# An antibody Fv against a GYD domain-containing protein

Our target is a bacterial GYD domain-containing protein: MKKKNFVVLMKMTEKGLNVGKDTPKWIRKAIEDFKKMEGATLNGFYKVMGDNDFLALIEVDDDETALAFVMLLSSTGYVRTTTLKAFTLDQLDEAIDKIS

We start from this antibody Fv: VH: QVQLVQSGAEVKKPGSSVKVSCKASGGTSKLYLLGWVRQAPGQGLEWVGSVLMLFGSPNYARKFQGRVTITADKSSNIAYMELTSLRFEDTAVYYCARTPFYQYEDGDSAGIGGMDVWGQGTTVTVSS VL: QSALTQPPSASGSPGQSVTISCTGTYNNIGRGDFVSWYQQHAGKVPKLMIFEVSKRPSGVPDRFSGSKSGNTASLTVSGLQAEDEADYYCSSLDPIDFVEVFGGGTKLTVL

Backbone model:
Amino acid sequence: MKKKNFVVLMKMTEKGLNVGKDTPKWIRKAIEDFKKMEGATLNGFYKVMGDNDFLALIEVDDDETALAFVMLLSSTGYVRTTTLKAFTLDQLDEAIDKIS
Amino acid sequence: QVQLVQSGAEVKKPGSSVKVSCKASGGTSKLYLLGWVRQAPGQGLEWVGSVLMLFGSPNYARKFQGRVTITADKSSNIAYMELTSLRFEDTAVYYCARTPFYQYEDGDSAGIGGMDVWGQGTTVTVSS
Amino acid sequence: QSALTQPPSASGSPGQSVTISCTGTYNNIGRGDFVSWYQQHAGKVPKLMIFEVSKRPSGVPDRFSGSKSGNTASLTVSGLQAEDEADYYCSSLDPIDFVEVFGGGTKLTVL
């Protein structure tokens, strides 16, 4: 089964910034819930510097699972998400071969 | 239209356990909580716990932690609530109810609804 | 732990308005987005009337409205009708851990 890669960028809302000490708690809860899903892998979760605040790298069997994770994160009201469907360089090579 | 159908009434002795099932049907969104709410005779609503159906992740009210186990069988779309070490005060109607997640129109934010669909209730009577 | 605090009863005459309060803490009502209200007629299952503080599900009349101020959420029933006589419960869902708490309920009598 071919795995699908997503990059989830998160930017904290004003409400999220006011949560204070509970920031690690809700992040860890969301990660715990995601890890219970069969066919899903969290390849990394980072606090990042710059315009975004957090970044997650996930690998899933279908797009619907990625959407569920994104909705789980954004339903807190603490982050807004930007989701990128990502392709490995091997997948890019395969796509280029199909159009050439 | 989503429907929740629960297992039938139970009569149990103190110290025993009960397991109540709740089957969801009718084209359900994949991301929702299936919650368990009980109501003792003449009393108000009391939240027992829930499960995120897609992930199988349970959540419990502190009062019931250690005595309740909530599970999900995703393939059959059935959730279960098992309550152990039953006491007389556990006599109640136990409801399951669905709480949907939904994506807002802007696509970068989501919300959590209320319990918009309720099962018919399962009466659990604890008596000697 | 501590339930949300509702008055045990409320009443009004047909055509009047009644407001039922639901008082909690900063963490469950003050900053909480996921406050709901449920109607329960005697012997029936609860019915969702308001979610996300002030939103009405399809099929709920617009004479039911919700709001909050500070740590208190409110359900207002305008144009009271006999069928509005029921028990009303507020709830708050915490999006961090998905723990939900209910108020003790308010018996609404239509005089």

Every structure and outcome here comes from prediction, with no binding measured. Numbering is sequential along each chain, and residues without a heavy-chain or light-chain label belong to the target.

The Fv sits across the helix running from Glu64 to Thr76. Heavy-chain CDR-H2 reaches Asp33 and Met37, heavy-chain CDR-H3 meets the strand at Arg80, and the light chain covers Lys15, Asp22 and Trp26. Each mutant is made from, and compared with, the best design so far, our template.

## Around the central helix

We begin with light-chain Gly32→Leu and Phe34→Asp, where the old residues graze Lys15 and Ser75, respectively. The model classes this mutant as affinity-preserving. Neither newcomer makes steady contact, suggesting those light touches matter little.

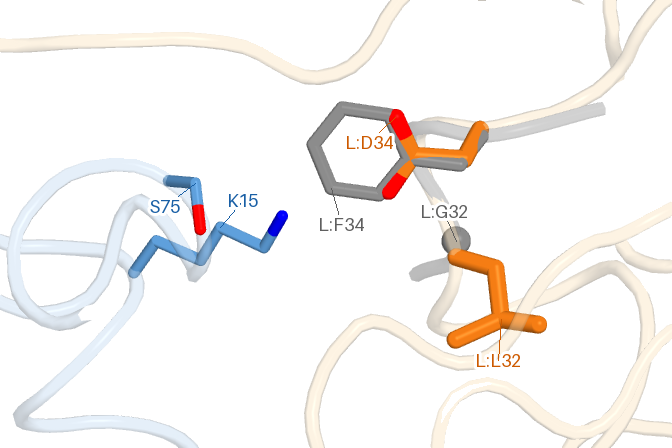
Light-chain Gly32→Leu and Phe34→Asp with Lys15 and Ser75; old side chains are gray, new ones orange and target residues blue. Only one of the repeated predictions is pictured each time, with dashes for its possible hydrogen bonds; the text follows the consensus of the predictions, so the two can differ.

Next come heavy-chain Leu52→Asp and Leu54→Ile. The first leucine brushes Asp33 and Leu72; the second rests on Met37. The predicted outcome is a steep decline, with no reliable placement of the antibody. A carboxylate beside Asp33 and greasy Leu72 may be unwelcome, though the swaps cannot be separated.

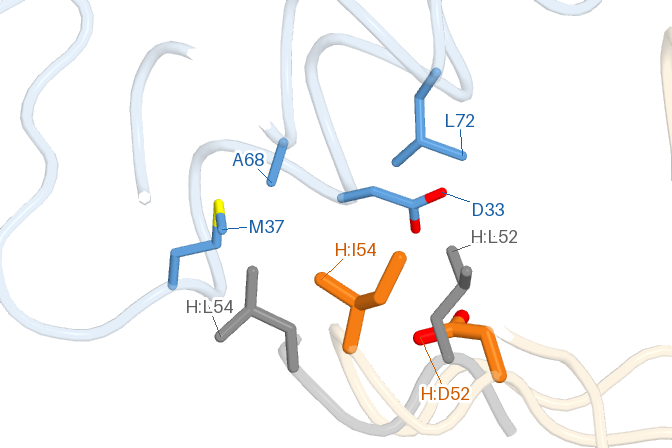
Heavy-chain Leu52→Asp and Leu54→Ile with Asp33, Met37 and Leu72.

Heavy-chain Tyr102→Thr and Gly111→Leu replace residues that just reach Met71 and Ser75, respectively. The pair appears to impair predicted binding severely. The pose becomes uncertain, perhaps because CDR-H3 needs the ring's support or the glycine's flexibility.

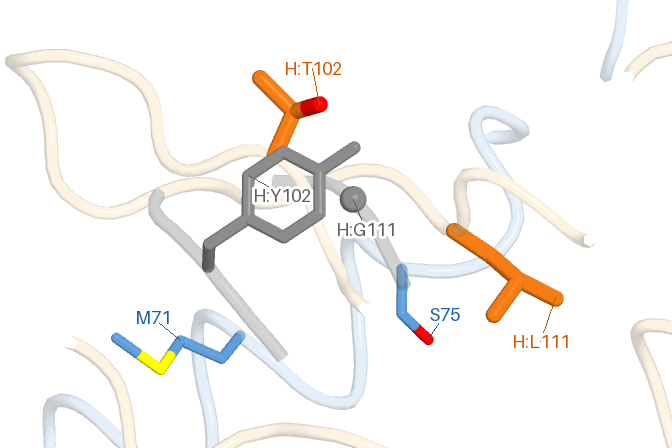
Heavy-chain Tyr102→Thr and Gly111→Leu with Met71 and Ser75.

Light-chain Asp33→Tyr and Phe34→Leu alter a salt bridge to Lys15 and a glancing contact with Ser75. We flag this mutant as probably indistinguishable from the template in computed binding. Both contacts vanish, so the bridge seems dispensable, although new heavy-chain packing on Leu72 may compensate.

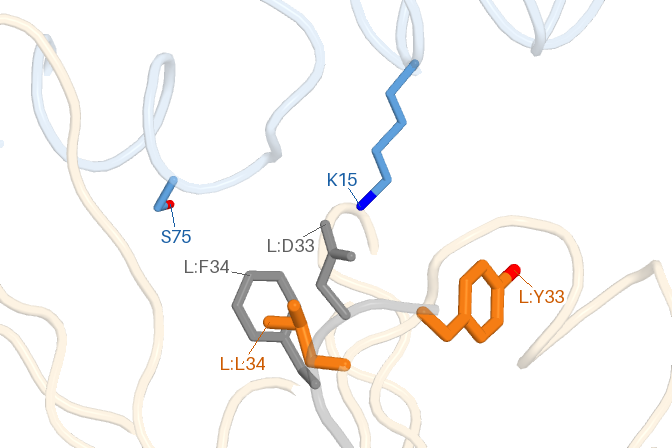
Light-chain Asp33→Tyr and Phe34→Leu with Lys15 and Ser75.

## The Met37 patch and its surroundings

Take heavy-chain Leu54→Trp and Gly107→Pro. The leucine leans on Met37, while the glycine has no steady partner. Predicted binding improves, and this becomes the template. The broad indole spans Met37, Glu64, Thr65 and Ala68, and the proline meets Arg80, although heavy-chain Asp108 loses its hold on the strand. Extra buried surface or a stiffer loop could explain the gain.

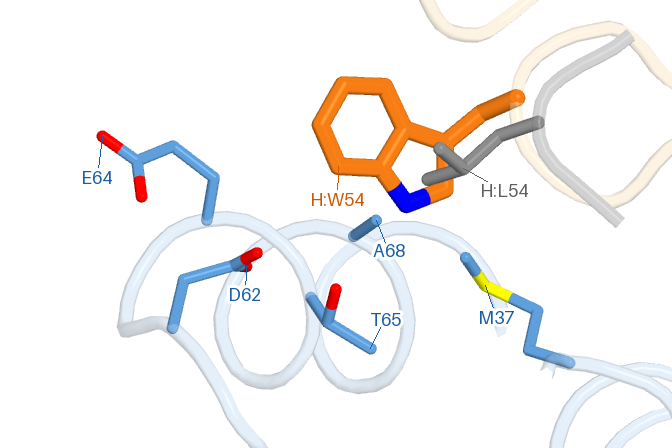
Heavy-chain Leu54→Trp with Met37, Glu64, Thr65 and Ala68.

Heavy-chain Trp54→Lys replaces that indole, together with light-chain Ile96→Trp at a residue lying against Asp22 and Lys25. The model rates the mutant strongly affinity-lowering. The lysine keeps only Met37, while the new tryptophan adds Trp26 and Tyr78. A charge on a greasy patch or crowding in the light chain might be responsible.

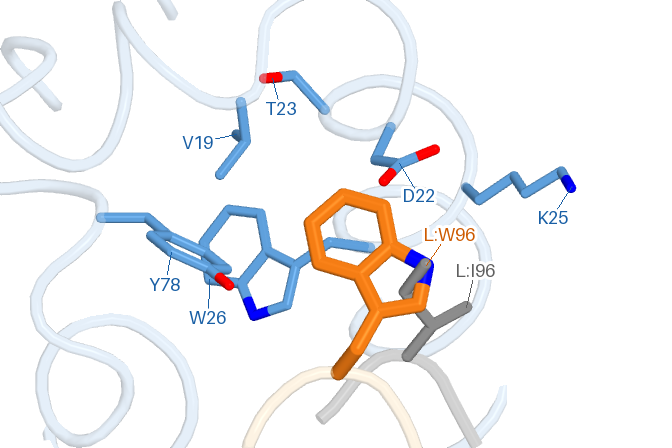
Light-chain Ile96→Trp with Asp22, Lys25, Trp26 and Tyr78.

Now a single swap, heavy-chain Phe55→Pro, removes a ring touching Asp33, Phe34, Met37, Ala68 and Leu72. The computed outcome is a large improvement, and we carry it forward. The pose shifts: proline settles against Asp33, Lys36 and Met37, heavy-chain Asn59 hydrogen-bonds to Lys29, and heavy-chain Asp108 regains its Arg80 salt bridge. A compact, rigid residue plausibly lets the whole Fv seat better.

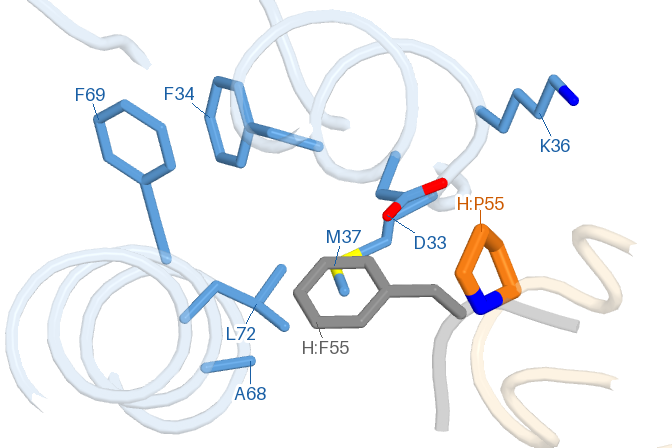
Heavy-chain Phe55→Pro with Asp33, Lys36, Met37, Ala68 and Leu72.

## CDR-H3 and the neighbouring loops

Heavy-chain Ala110→Gly trims a residue that now only skims Ser75. It appears to leave predicted binding unaffected. Glycine skims Ser74 and Ser75, and the heavy-chain Asp108 salt bridge lapses, so neither methyl nor bridge looks essential.

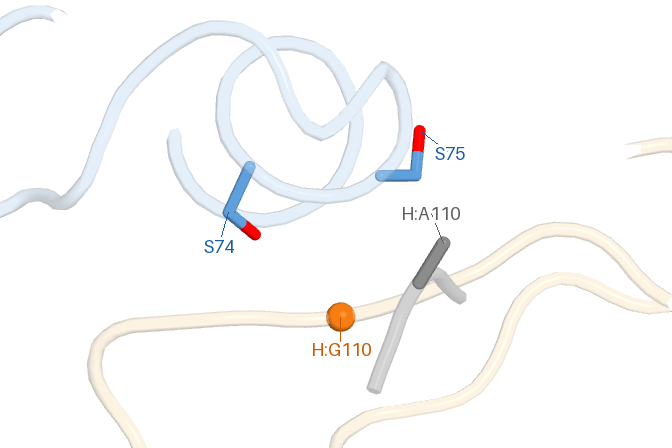
Heavy-chain Ala110→Gly with Ser74 and Ser75, the old binder overlaid on the new pose.

Heavy-chain Ala110→Gly returns with light-chain Ile96→Val, whose isoleucine now contacts Asp22, Lys25, Trp26 and Tyr78. We expect binding much like the template's. Valine gives up only Tyr78, so a smaller branched side chain apparently suffices.

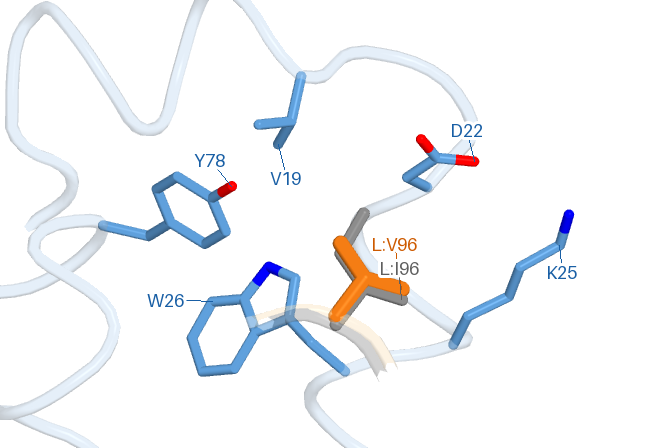
Light-chain Ile96→Val with Asp22, Lys25, Trp26 and Tyr78.

Heavy-chain Tyr104→Gln changes a residue with no lasting target contact. For this mutant, modelled binding persists unchanged. Glutamine also stays clear of the target, which probably explains the tolerance.

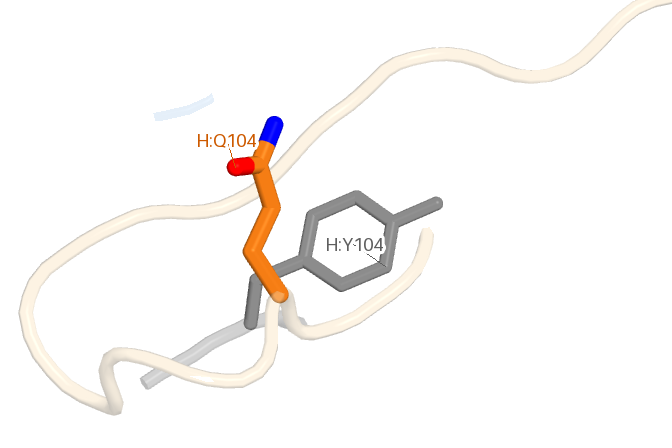
Heavy-chain Tyr104→Gln, with no target residue near enough to draw.

Heavy-chain Ser109→Gly and Ala110→Gly involve an unengaged serine and that same alanine by Ser75. The prediction is that affinity is preserved. The glycines lightly touch the surface around Ser74, and heavy-chain Gln103 gains a hydrogen bond there, perhaps offsetting the lost Arg80 bridge from heavy-chain Asp108.

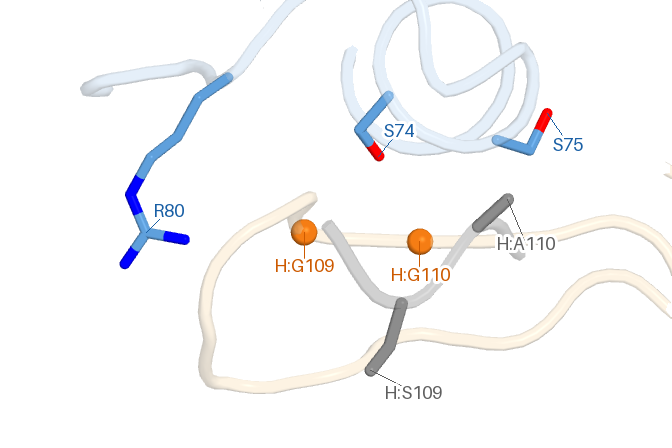
Heavy-chain Ser109→Gly and Ala110→Gly with Ser74, Ser75 and Arg80, the old binder overlaid on the new pose.

Back in CDR-H2, heavy-chain Trp54→Pro removes the ring covering Met37, Glu64, Thr65 and Ala68. The computed outcome is essentially no change. Proline touches only Met37, so the wider coverage seems optional in this template, or rigidity makes up for it.

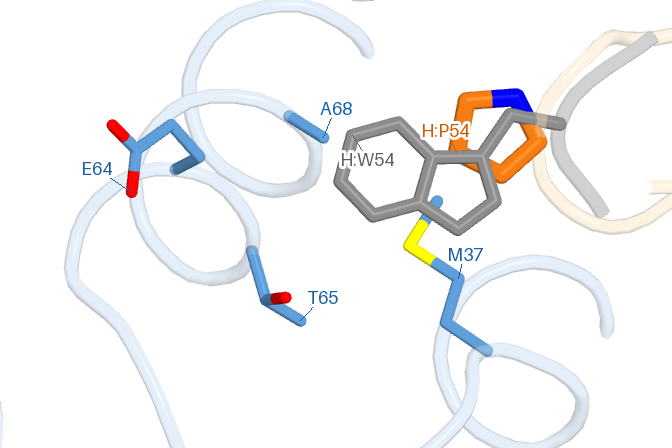
Heavy-chain Trp54→Pro with Met37, Glu64, Thr65 and Ala68.

## Polar edges and the strand

Heavy-chain Ser57→Glu and light-chain Arg31→Leu change a hydrogen bond to Asp33 and a salt bridge to Asp22, respectively. They appear to weaken predicted binding greatly. Glutamate pairs with Lys36 but sits close to the like-charged Asp33, and leucine turns to Lys15, leaving Asp22. Repulsion and lost charge pairing could both contribute.

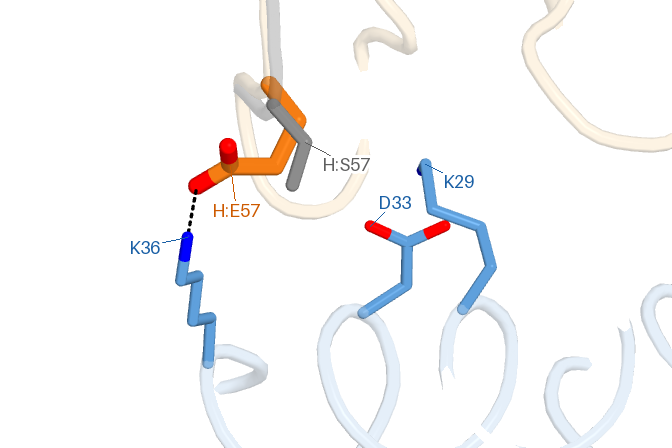
Heavy-chain Ser57→Glu with Lys29, Asp33 and Lys36.

Consider heavy-chain Pro107→Ile and light-chain Val99→Asp, where neither old residue holds a steady contact in this template. We flag the mutant as tighter by prediction and adopt it. Isoleucine nestles against Leu67, Val70 and Met71, its backbone hydrogen-bonding to Ser74. Heavy-chain Asp108 trades Arg80 for hydrogen bonds to Thr81 and Thr83. The new light-chain aspartate stays unengaged, so hydrophobic packing is the likelier cause, though it is not tested alone.

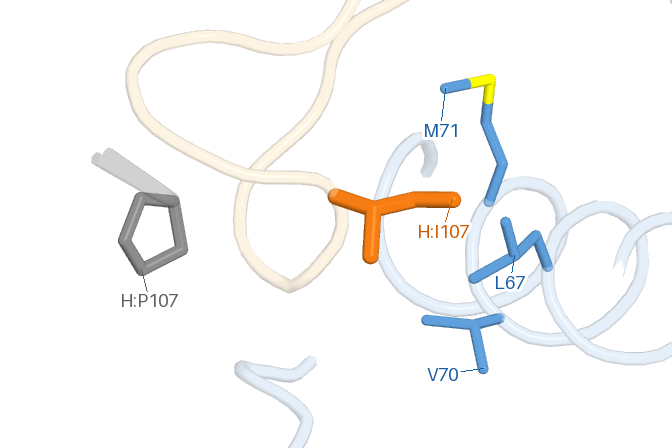
Heavy-chain Pro107→Ile with Leu67, Val70 and Met71, the old binder overlaid on the new pose.

Heavy-chain Asp106→Asn neutralizes the residue now salt-bridged to Arg80. Computed binding stays about level. Asparagine finds no steady partner, again suggesting that pairing with Arg80 adds little.

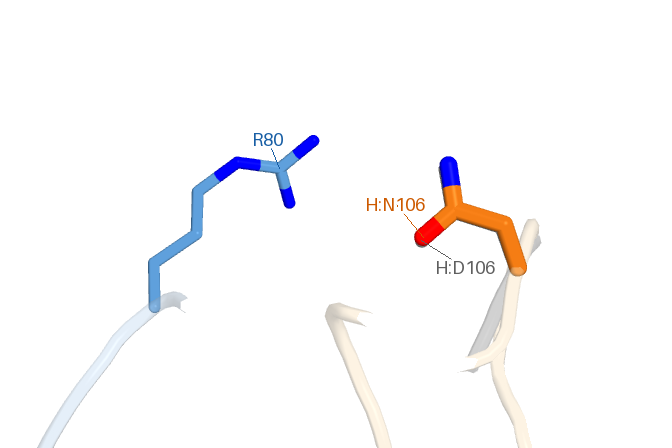
Heavy-chain Asp106→Asn with Arg80.

## The heavy chain over Asp33 and Met71

Heavy-chain Ser57→Tyr and Phe101→Val replace the hydrogen-bond donor to Asp33 and a ring lying on Met71, Leu72 and Ser75. The model marks this as sharply affinity-lowering, and no trustworthy pose emerges. Tyrosine may be too bulky, or valine too short to cover the helix.

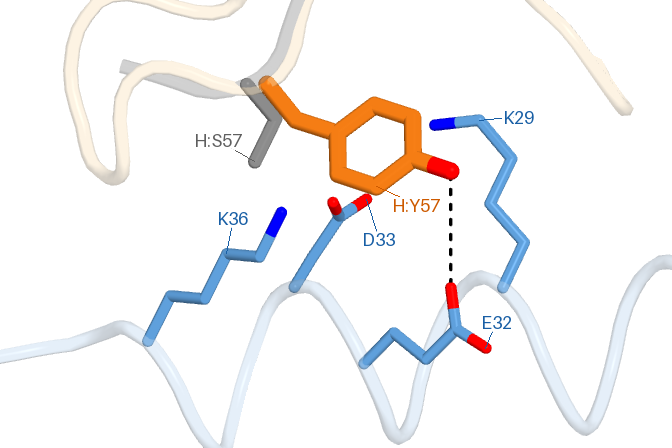
Heavy-chain Ser57→Tyr with Lys29, Asp33 and Lys36.

Heavy-chain Trp54→Leu and Pro58→Ile change the indole over the Met37 patch and a proline with no steady target contact. The predicted outcome is a decline. Leucine reaches only Met37, and the isoleucine stays unengaged. Heavy-chain Asn59 loses Lys29, and heavy-chain Leu52 loses Leu72. Since proline at position 54 is tolerated with equally little contact, lost loop rigidity may matter more than lost coverage.

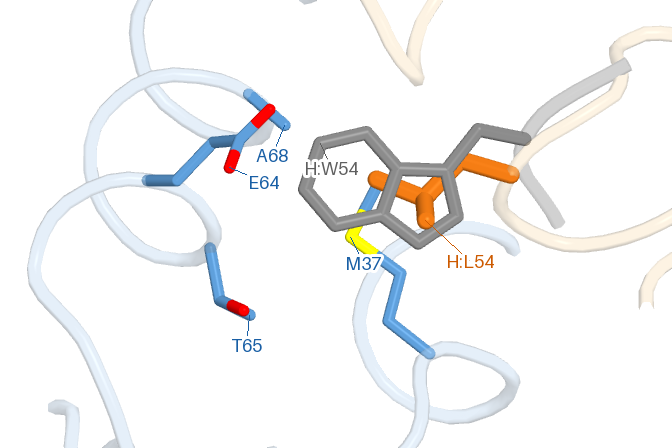
Heavy-chain Trp54→Leu with Met37, Glu64, Thr65 and Ala68.

In heavy-chain Leu31→Trp and Tyr102→Asn, the leucine sits on Ala68, Met71 and Leu72, and the tyrosine brushes Met71. The swaps appear to impair modelled binding badly. Tryptophan misses Leu72, asparagine makes no steady contact, and heavy-chain Ile107 leaves Leu67 and Val70. Either added bulk or the missing tyrosine could be unsettling CDR-H3.

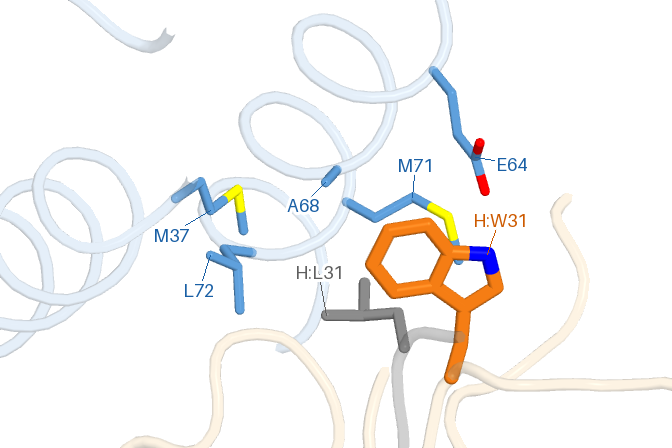
Heavy-chain Leu31→Trp with Ala68, Met71 and Leu72.

## What this target wants

The best design carries heavy-chain Leu54→Trp, Phe55→Pro and Gly107→Ile, plus light-chain Val99→Asp. It has a confidently modelled interface and is predicted to bind far better than the start.

Its sequence is: VH: QVQLVQSGAEVKKPGSSVKVSCKASGGTSKLYLLGWVRQAPGQGLEWVGSVLMWPGSPNYARKFQGRVTITADKSSNIAYMELTSLRFEDTAVYYCARTPFYQYEDIDSAGIGGMDVWGQGTTVTVSS VL: QSALTQPPSASGSPGQSVTISCTGTYNNIGRGDFVSWYQQHAGKVPKLMIFEVSKRPSGVPDRFSGSKSGNTASLTVSGLQAEDEADYYCSSLDPIDFDEVFGGGTKLTVL

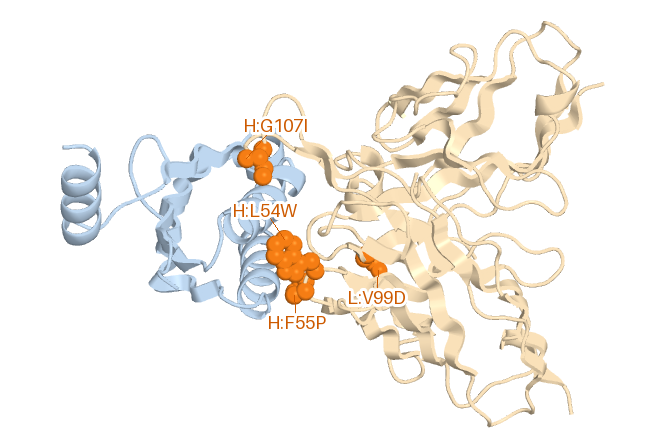
The final complex, with the target pale blue, the binder pale orange and side chains changed from the start as orange spheres.

The predictions favor hydrophobic cover along Leu67 to Leu72, supplied by heavy-chain Leu31, Leu52, Phe101 and Ile107. Beside Met37, they favor proline at heavy-chain 55, the only gain traced to a single swap, and tryptophan or proline at heavy-chain 54. Around this core, they support small, polar heavy-chain Ser57 facing Asp33, light-chain Arg31 facing Asp22, and isoleucine or valine at light-chain 96. The salt bridges to Arg80 and Lys15 look optional.

The cautions all come from paired swaps, so they are tentative. The predictions disfavor acids near Asp33, lysine at heavy-chain 54, bulkier residues at heavy-chain 31, 57 and 111 or light-chain 96, and removing heavy-chain Pro58 or the rings of heavy-chain Phe101 and Tyr102.